Refining an antibody Fv against a Xanthomonadaceae DNA-binding protein

The target is a DNA-binding protein from Xanthomonadaceae, possibly a single domain of it: MQQPAPGLDLNRKVRAAFIAQGTTLKGWCRDNDIRFSNARECLIGSRNGPKSQALRARIIKASGMRAAA

The starting design is an antibody Fv: VH: QVQLVQSGAEVKKPGSSVKVSCKASGGTSSIRIISWVRQAPGQGLEWMGWITLYNGKTNYAQKFQGRVIITADESSNTAYMELNSLKSEDTAVYYCAKNSLYDYSGGEFDVVFALDIWGQGTMVTVSS VL: DIVLTQTPLSLPVSLGDQASISCRSSQSDDYLEDDNNLHWYLQKPGQSPKLLIYKVSNRFSGVPDRFSGSGSGTDFTLKISRVEAEDLGVYFCSQPGGYLRTTFGAGTKLELK

Modelled complex:
Amino acid sequence: MQQPAPGLDLNRKVRAAFIAQGTTLKGWCRDNDIRFSNARECLIGSRNGPKSQALRARIIKASGMRAAA
Amino acid sequence: QVQLVQSGAEVKKPGSSVKVSCKASGGTSSIRIISWVRQAPGQGLEWMGWITLYNGKTNYAQKFQGRVIITADESSNTAYMELNSLKSEDTAVYYCAKNSLYDYSGGEFDVVFALDIWGQGTMVTVSS
Amino acid sequence: DIVLTQTPLSLPVSLGDQASISCRSSQSDDYLEDDNNLHWYLQKPGQSPKLLIYKVSNRFSGVPDRFSGSGSGTDFTLKISRVEAEDLGVYFCSQPGGYLRTTFGAGTKLELK
Repeated sequence: MQQPAPGLDLNRKVRAAFIAQGTTLKGWCRDNDIRFSNARECLIGSRNGPKSQALRARIIKASGMRAAA
Repeated sequence: QVQLVQSGAEVKKPGSSVKVSCKASGGTSSIRIISWVRQAPGQGLEWMGWITLYNGKTNYAQKFQGRVIITADESSNTAYMELNSLKSEDTAVYYCAKNSLYDYSGGEFDVVFALDIWGQGTMVTVSS
Repeated sequence: DIVLTQTPLSLPVSLGDQASISCRSSQSDDYLEDDNNLHWYLQKPGQSPKLLIYKVSNRFSGVPDRFSGSGSGTDFTLKISRVEAEDLGVYFCSQPGGYLRTTFGAGTKLELK
């Protein structure tokens, strides 16, 4: 499965996917001991090292967002 | 365009229950979250809770926890709000409303959690 | 949960007046990742509420440009540059709080003197 490109669009889609589940990205981060700023930065792409790439993938999976083709 | 049409007015006795329906029509494919809001005569708006159609999860205002049950039937595009153990102070107009998830300015995704489409309201009167 | 405090609760006006309505939020935490999910609704007499302004300053479809919203943090304002008869009714501010639990202000009744 090809990982979606980081950016503002990915961040917005992930946030919408969490809301559709009845939670928020910030709420999910709190429940999983993840700093919200780290989550946002990895989704936008301002952080893109190996840890950020792993976190991005984890967040996308948790959100239920479908990967872009 | 989405429309939300609610069931008709009801008169109930104290101690009974009421179940109000909210049927969505007209382009319902993007409806994800339905909220219920009530308004007692001459009073303001009071949010009661919502249901997400994604997985049936609900969230209720603390005041109504234990008395309200919100459900949905996706096959009929209908949400329901049941309020139990009715009291005279539950006399109100009950509204359903759709929560928006996206910006209305077109072309870009942005997260909006506002009540953009409202039903016509259902008057519930609780009297002995 | 968030408490939204609206002032004034009643705002008598003459047609053509400028009107200003304030909403103050008790929330220090924004679960939607931006602190701009403050919305305004208008309920005209005998009608359901209708969305007027979303995310502080964005007019909903069909809302005239005499309506404007502003603010940040905990302090928000709705302005009407020239009140028309169709603008009369009760204005509510609203904000989704933690866990997307919506709160409404008590309302501001815009009415003729």

The site is mostly helical. A basic patch around Arg12, Lys13 and Arg15 adjoins the nonpolar Ala16, Ile19 and Ala20. After Gln21 the chain turns through Gly22, Thr23 and Thr24 into a helix carrying Lys26, Gly27, Arg30 and Asp31. Initially, CDR-H3 and CDR-L1 cover the basic patch and Ile19, CDR-H2 meets Gln21 and Gly22, and CDR-L3 reaches from Ile19 to Arg30.

Numbering is sequential along each chain. Antibody residues are marked heavy or light, and the rest belong to the target. Each variant is compared with the template, the best design so far. All structures and outcomes here are computed, not measured.

The first variant has aspartate in place of light Gly98, and it is predicted to bind better. The glycine makes no lasting contact, whereas the aspartate forms a salt bridge with Arg30. Next door, light Tyr99 settles against Gly27 and gains hydrogen bonds to its backbone and to Asp31, so the benefit may combine charge pairing with a better seated loop. This becomes the template.

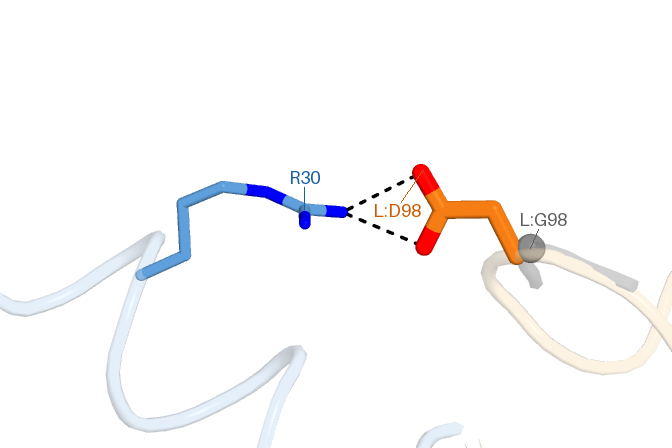
Aspartate in place of light Gly98 near Arg30, with the old residue gray, the new one orange and the target blue. Throughout, dashed lines are the polar contacts of just the one model drawn; the text goes by what most predictions agree on, which may be fewer bonds.

Next come valine in place of heavy Thr52, lysine in place of heavy Glu108 and leucine in place of heavy Phe109. Together they rank better. The valine stays against Gln21 but gives up a hydrogen bond to the Ala20 backbone, the lysine trades a salt bridge with Arg12 for a like-charge approach, and the leucine keeps Arg12 and Lys13 but leaves Ala16. Some packing on Ile19 and Gln21 also goes elsewhere. These losses may be offset at Arg15, which gains a salt bridge from light Asp35 and a backbone hydrogen bond with light Glu33. No single mutation can take the credit, and all three are carried forward.

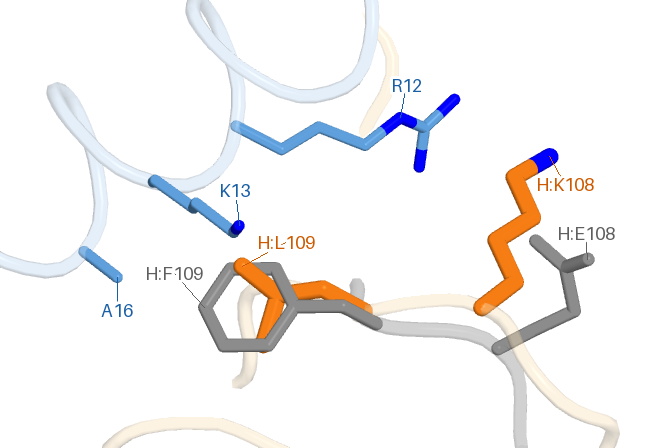
Leucine in place of heavy Phe109 and lysine in place of heavy Glu108, with Arg12, Lys13 and Ala16.

Glutamate in place of light Asp35 ranks about level with the template. The longer acid only grazes Arg12 and Arg15, losing the salt bridge to the latter, and light Glu33 loses its bridge to Arg40. These pairings seem dispensable here. The template stays as it is.

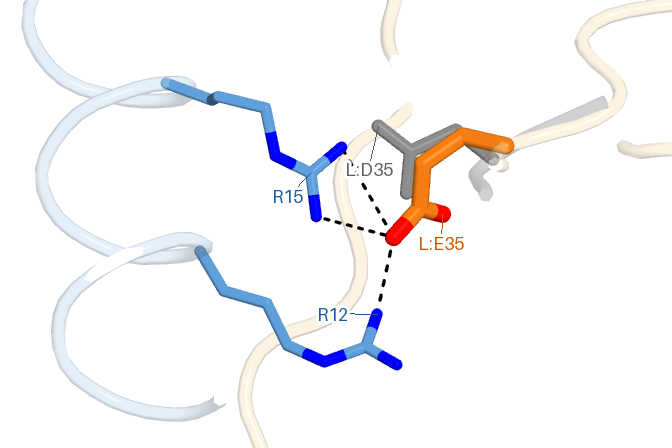
Glutamate in place of light Asp35, beside Arg12 and Arg15.

With glutamate in place of light Leu100, predicted affinity decreases sharply. The leucine rests on Ile19, Gly22 and Thr24, a spot where burying a carboxylate would probably be costly. The variant cannot be placed reliably on the target, so its contacts are unknown.

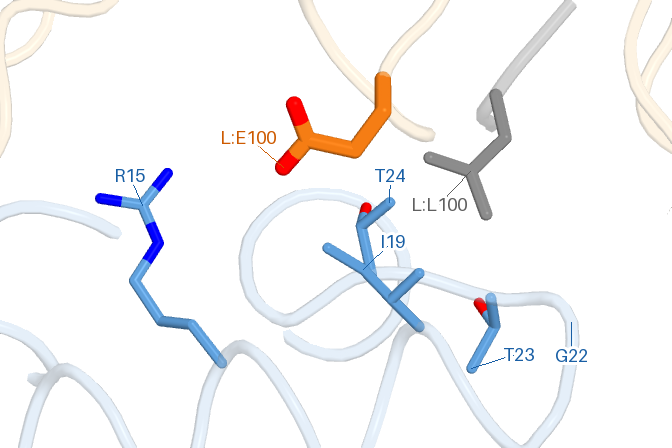
Glutamate in place of light Leu100, with Arg15, Ile19 and the Gly22 to Thr24 turn.

Glutamate in place of heavy Val52 scores far below the template. Packing against Gln21 dwindles to a glancing contact with it and Ala20, and heavy Lys57 loses its hydrogen bond to the Gly22 backbone. An acid is likely a poor match for the carbonyl oxygens exposed at the end of this helix.

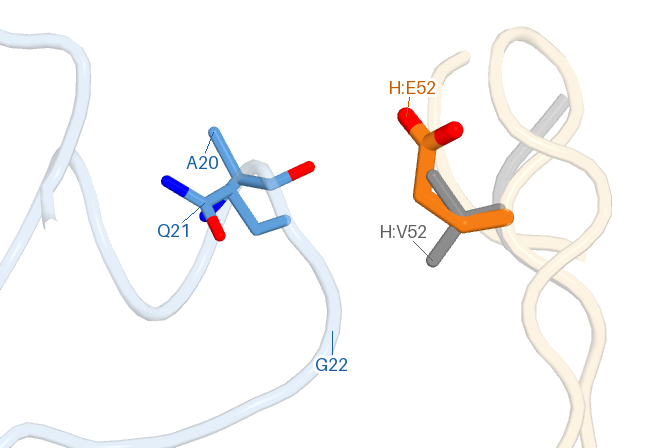
Glutamate in place of heavy Val52, near Ala20, Gln21 and Gly22.

A variant with threonine in place of heavy Asn55, proline in place of heavy Leu109 and leucine in place of light Glu33 ranks worse. The threonine loses only a faint contact with Gln21, but the proline gives up packing on Arg12 and Lys13. Light Leu33 keeps the backbone hydrogen bond to Arg15 while losing Phe36 and the salt bridge to Arg40. Any of these could contribute, as could looser CDR-H2 packing.

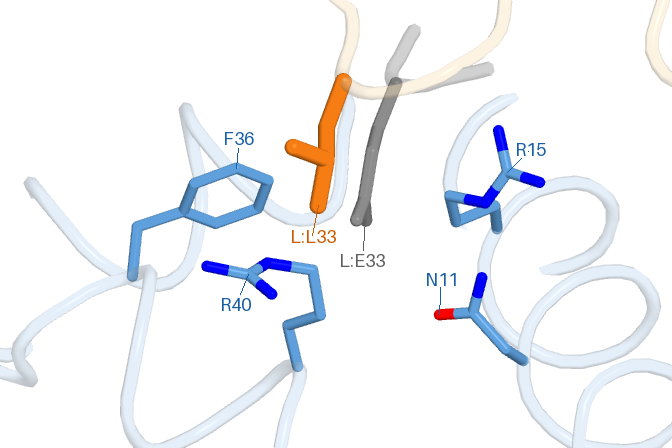
Leucine in place of light Glu33, with Asn11, Arg15, Phe36 and Arg40.

For methionine in place of light Leu100, the predicted effect is negative. Methionine keeps the leucine's partners and adds Thr23, and CDR-H2 gains contacts with Gln21, although light Tyr99 stops packing against Asp31. The contacts do not readily explain the drop; ordering a more flexible side chain may be part of the cost.

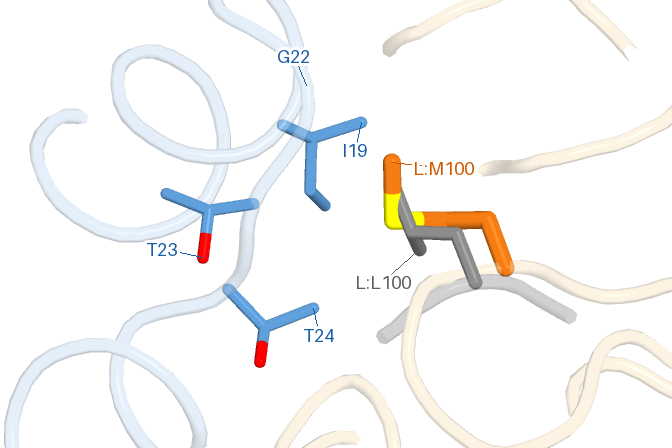
Methionine in place of light Leu100, with Ile19, Gly22, Thr23 and Thr24.

Combining aspartate in place of light Glu33, glutamine in place of light Asp35 and threonine in place of light Tyr99 gives a variant that ranks far worse. The aspartate bonds to Asn11 instead of engaging Arg15, Phe36 and Arg40. The neutral glutamine cannot keep the salt bridge to Arg15, and the threonine loses the tyrosine's hold on Gly27 and Asp31. Both CDR-L1 and CDR-L3 let go in places, and their shares cannot be separated.

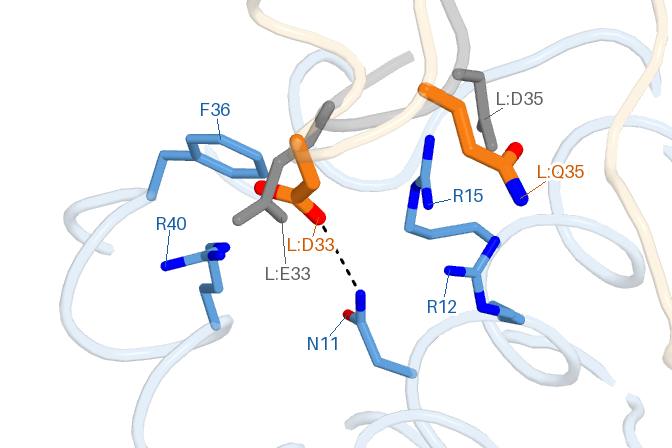
Aspartate in place of light Glu33 and glutamine in place of light Asp35, with Asn11, Arg12, Arg15, Phe36 and Arg40.

Glutamate in place of light Asp98 is predicted to bind worse. The salt bridge to Arg30 survives, so the contacts offer no explanation. Perhaps the shorter aspartate makes the same pairing with less strain or less loss of freedom.

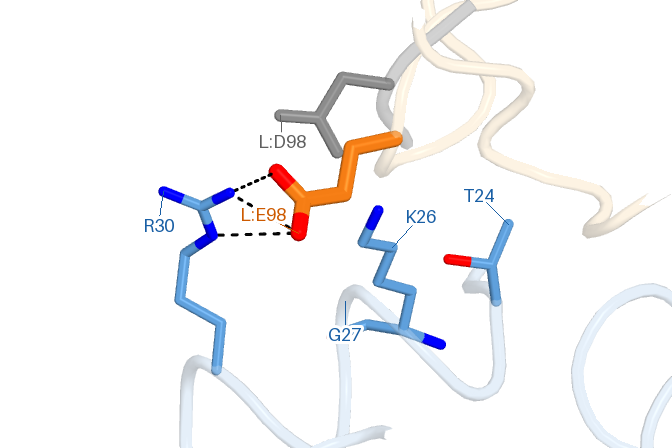
Glutamate in place of light Asp98, near Thr24, Lys26, Gly27 and Arg30.

Lysine in place of heavy Val111 has a strongly negative predicted effect. The valine lies against Arg15 and Ala16. The lysine still touches Arg15 but brings a positive charge up to it, while heavy Tyr102 comes off Ala16 and light Glu33 loses bonds to Arg15 and Arg40. Repulsion and extra length are both plausible causes.

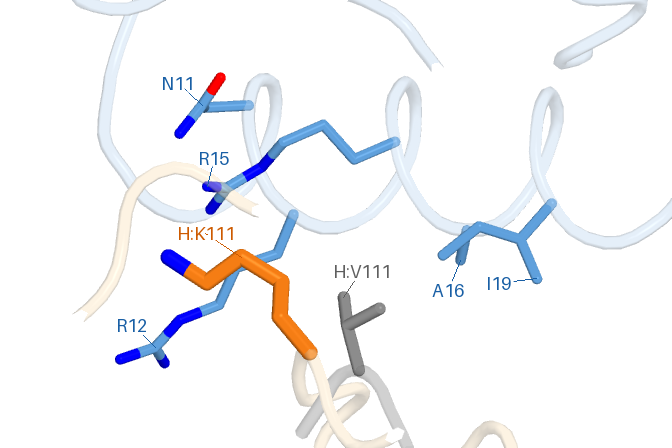
Lysine in place of heavy Val111, with Arg12, Arg15, Ala16 and Ile19.

With arginine in place of light Asp98, the design scores far below the template. The salt bridge to Arg30 becomes a meeting of positive charges, and CDR-L1 loses bonds to Arg15 and Arg40. Since glutamate costs less, charge appears to matter here beyond length alone.

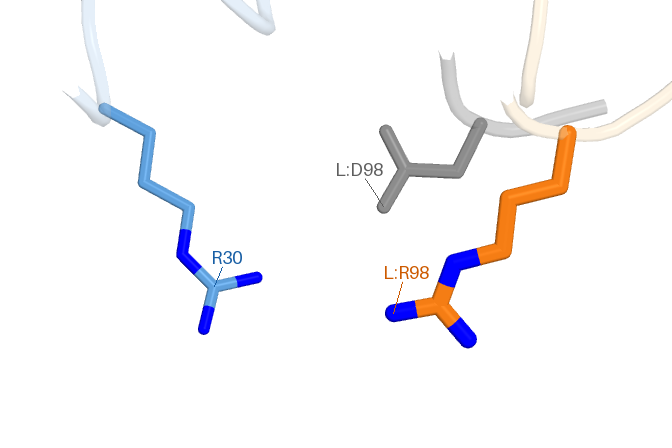
Arginine in place of light Asp98, beside Arg30.

Another variant carries arginine in place of heavy Asp110, tryptophan in place of light Asp30 and lysine in place of light Tyr99. Predicted affinity decreases greatly. Neither acid is firmly engaged in the template, and neither replacement finds a partner. The lysine abandons Gly27 and Asp31 and sits close to Arg30. That is a likely cost, but all three mutations make the antibody more positive against an already basic site.

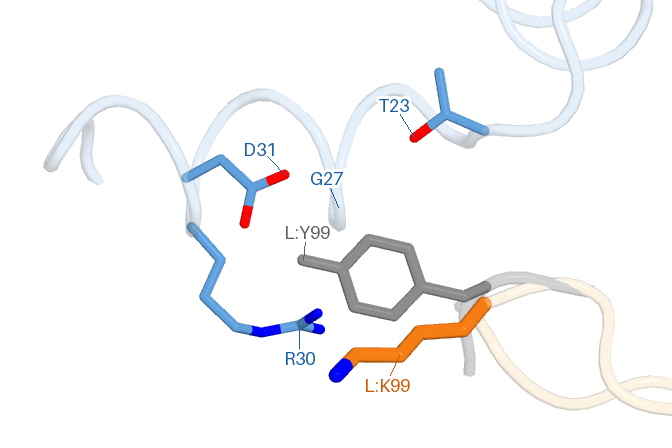
Lysine in place of light Tyr99, with Thr23, Gly27, Arg30 and Asp31.

Asparagine in place of light Tyr99, on its own, ranks worse. It merely brushes Gly22 and Arg30, and the packing and hydrogen bonds at Gly27 and Asp31 disappear. A new salt bridge from light Asp30 to Lys26 does not rescue it, which suggests that the tyrosine's ring and reach are useful.

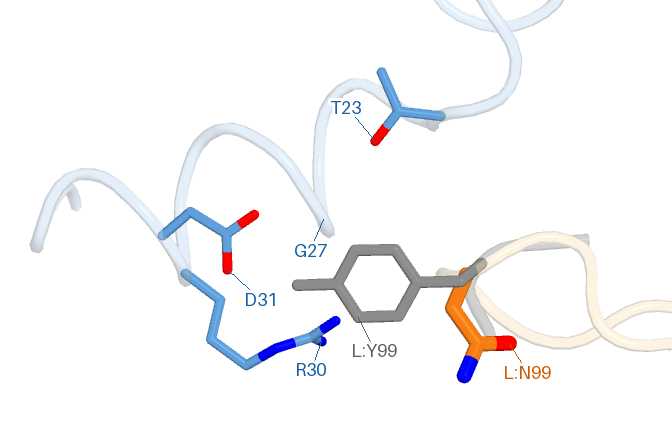
Asparagine in place of light Tyr99, with Thr23, Gly27, Arg30 and Asp31.

With histidine in place of light Tyr31 and tyrosine in place of both light Asp35 and light Asp98, the antibody is predicted to bind far worse. The histidine leaves Lys26, which light Tyr98 now packs against, but the aspartates' salt bridges to Arg15 and Arg30 are gone. Aromatic bulk seems a poor substitute for those charges, though the mutations are not tested separately.

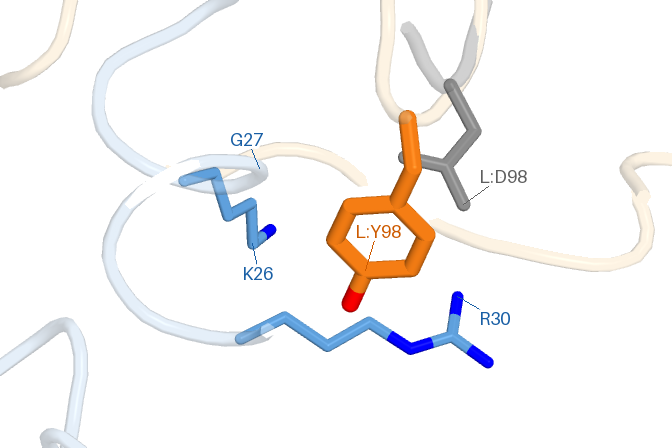
Tyrosine in place of light Asp98, near Lys26, Gly27 and Arg30.

Leucine in place of heavy Lys57, serine in place of light Leu32 and phenylalanine in place of light Leu100 together rank far worse. In the template, the lysine bonds to the Gly22 backbone and both leucines rest on Ile19. The variant has no trustworthy binding pose, so disruption of this central packing is only an inference.

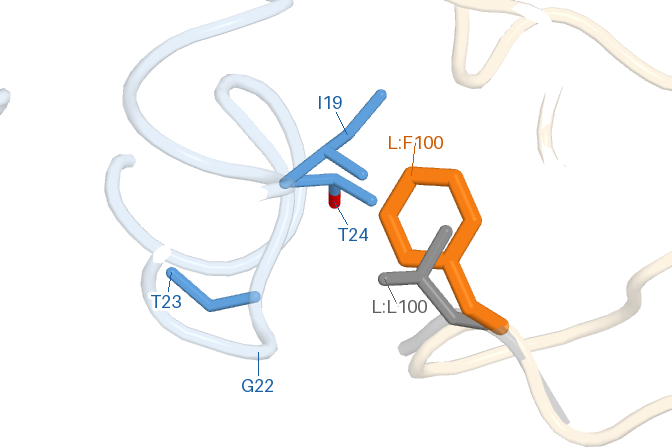
Phenylalanine in place of light Leu100, laid onto the template's pose, with Ile19, Gly22, Thr23 and Thr24.

With proline in place of heavy Val111, predicted affinity increases. The ring keeps Arg15 and Ala16 and also packs against Arg12, and heavy Lys108 no longer sits close to that arginine. Heavy Leu109 loses Lys13, and light Glu33 its backbone hydrogen bond to Arg15. A compact, uncharged ring probably suits this surface and may also stiffen CDR-H3. This variant becomes the template.

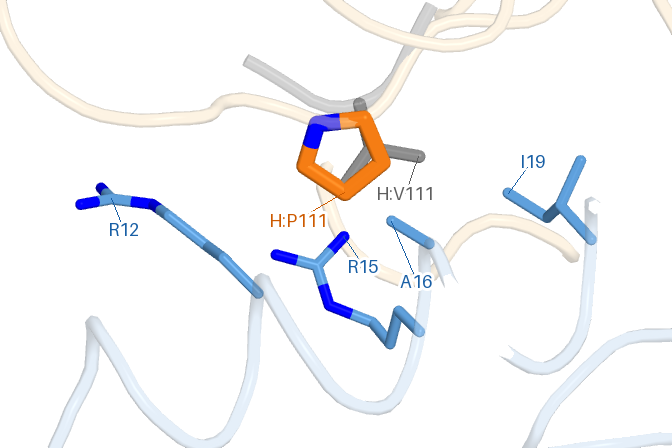
Proline in place of heavy Val111, with Arg12, Arg15, Ala16 and Ile19.

Proline in place of heavy Arg32, lysine in place of heavy Asn55 and glutamate in place of light Tyr31 leave predicted affinity about unchanged. The heavy positions are marginal before and after. The glutamate hydrogen-bonds to Thr24 and pairs with Arg30, but light Asp98 loses its own bridge to that arginine, so one acid may simply be standing in for another. The mutations are not kept.

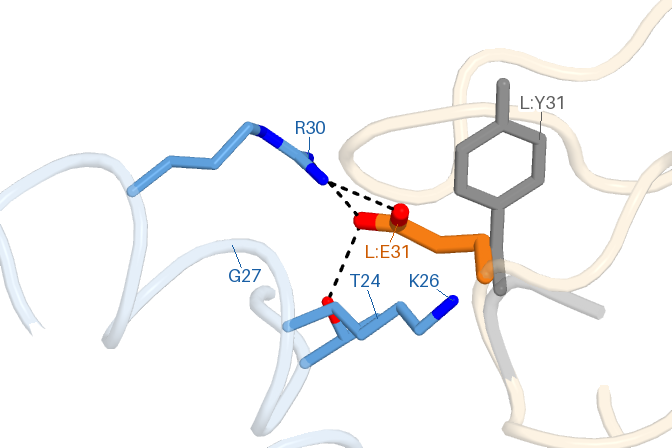
Glutamate in place of light Tyr31, near Thr24, Lys26, Gly27 and Arg30.

Asparagine in place of heavy Ile31 scores on a par with the template. Unlike the isoleucine, it settles against Ala20, and heavy Asn55 gains a hydrogen bond to the Gln21 backbone. These additions bring no evident advantage, and the template stands.

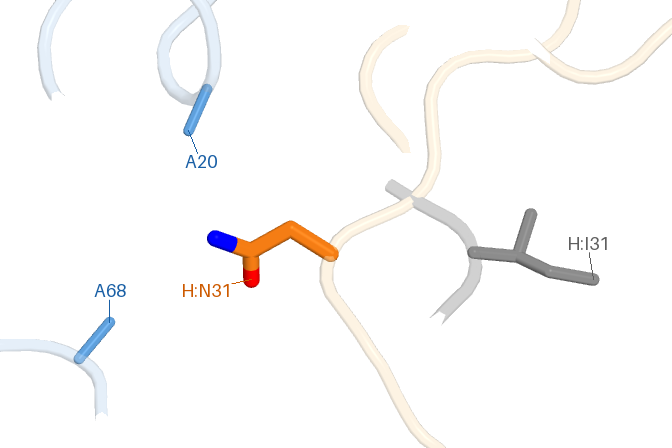
Asparagine in place of heavy Ile31, with the template laid onto the new pose and Ala20 and Ala68 drawn.

The best design overall therefore carries light Asp98 with heavy Val52, heavy Lys108, heavy Leu109 and heavy Pro111. It ranks far better than the start, and its interface is predicted with moderate confidence.

Its sequence is: VH: QVQLVQSGAEVKKPGSSVKVSCKASGGTSSIRIISWVRQAPGQGLEWMGWIVLYNGKTNYAQKFQGRVIITADESSNTAYMELNSLKSEDTAVYYCAKNSLYDYSGGKLDPVFALDIWGQGTMVTVSS VL: DIVLTQTPLSLPVSLGDQASISCRSSQSDDYLEDDNNLHWYLQKPGQSPKLLIYKVSNRFSGVPDRFSGSGSGTDFTLKISRVEAEDLGVYFCSQPGDYLRTTFGAGTKLELK

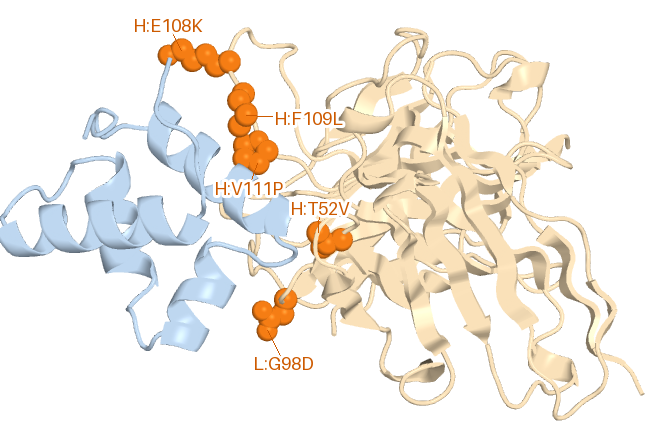
The whole final complex, with the target pale blue, the antibody pale orange and the side chains that differ from the start as orange spheres.

The predictions favor a nonpolar centre flanked by well-placed acids. Light Leu32, light Leu100 and heavy Phe113 gather on Ile19, and leucine is preferred to methionine or glutamate at light 100. Heavy Trp50, heavy Val52 and heavy Lys57 hold Gln21 and Gly22, with the lysine bonding to the backbone. Heavy 111 calls for a compact, uncharged residue against Arg12, Arg15 and Ala16, and proline is the best of those tried. On the helix after the turn, the preference is for aspartate at light 98 facing Arg30 and tyrosine at light 99 spanning Gly27 and Asp31. Light Glu33 and light Asp34 pair with Arg15, and heavy Asp110 with Arg12, although the pairings around this patch shift between designs.

The changes to avoid are an acid at light 100 or heavy 52, a positive charge at light 98 or heavy 111, and loss of the tyrosine at light 99. The charge preference is local, since lysine at heavy 108 is accommodated alongside its companion mutations. Extra contacts alone do not reliably raise predicted affinity; what the predictions reward is a side chain whose size and charge both suit its position.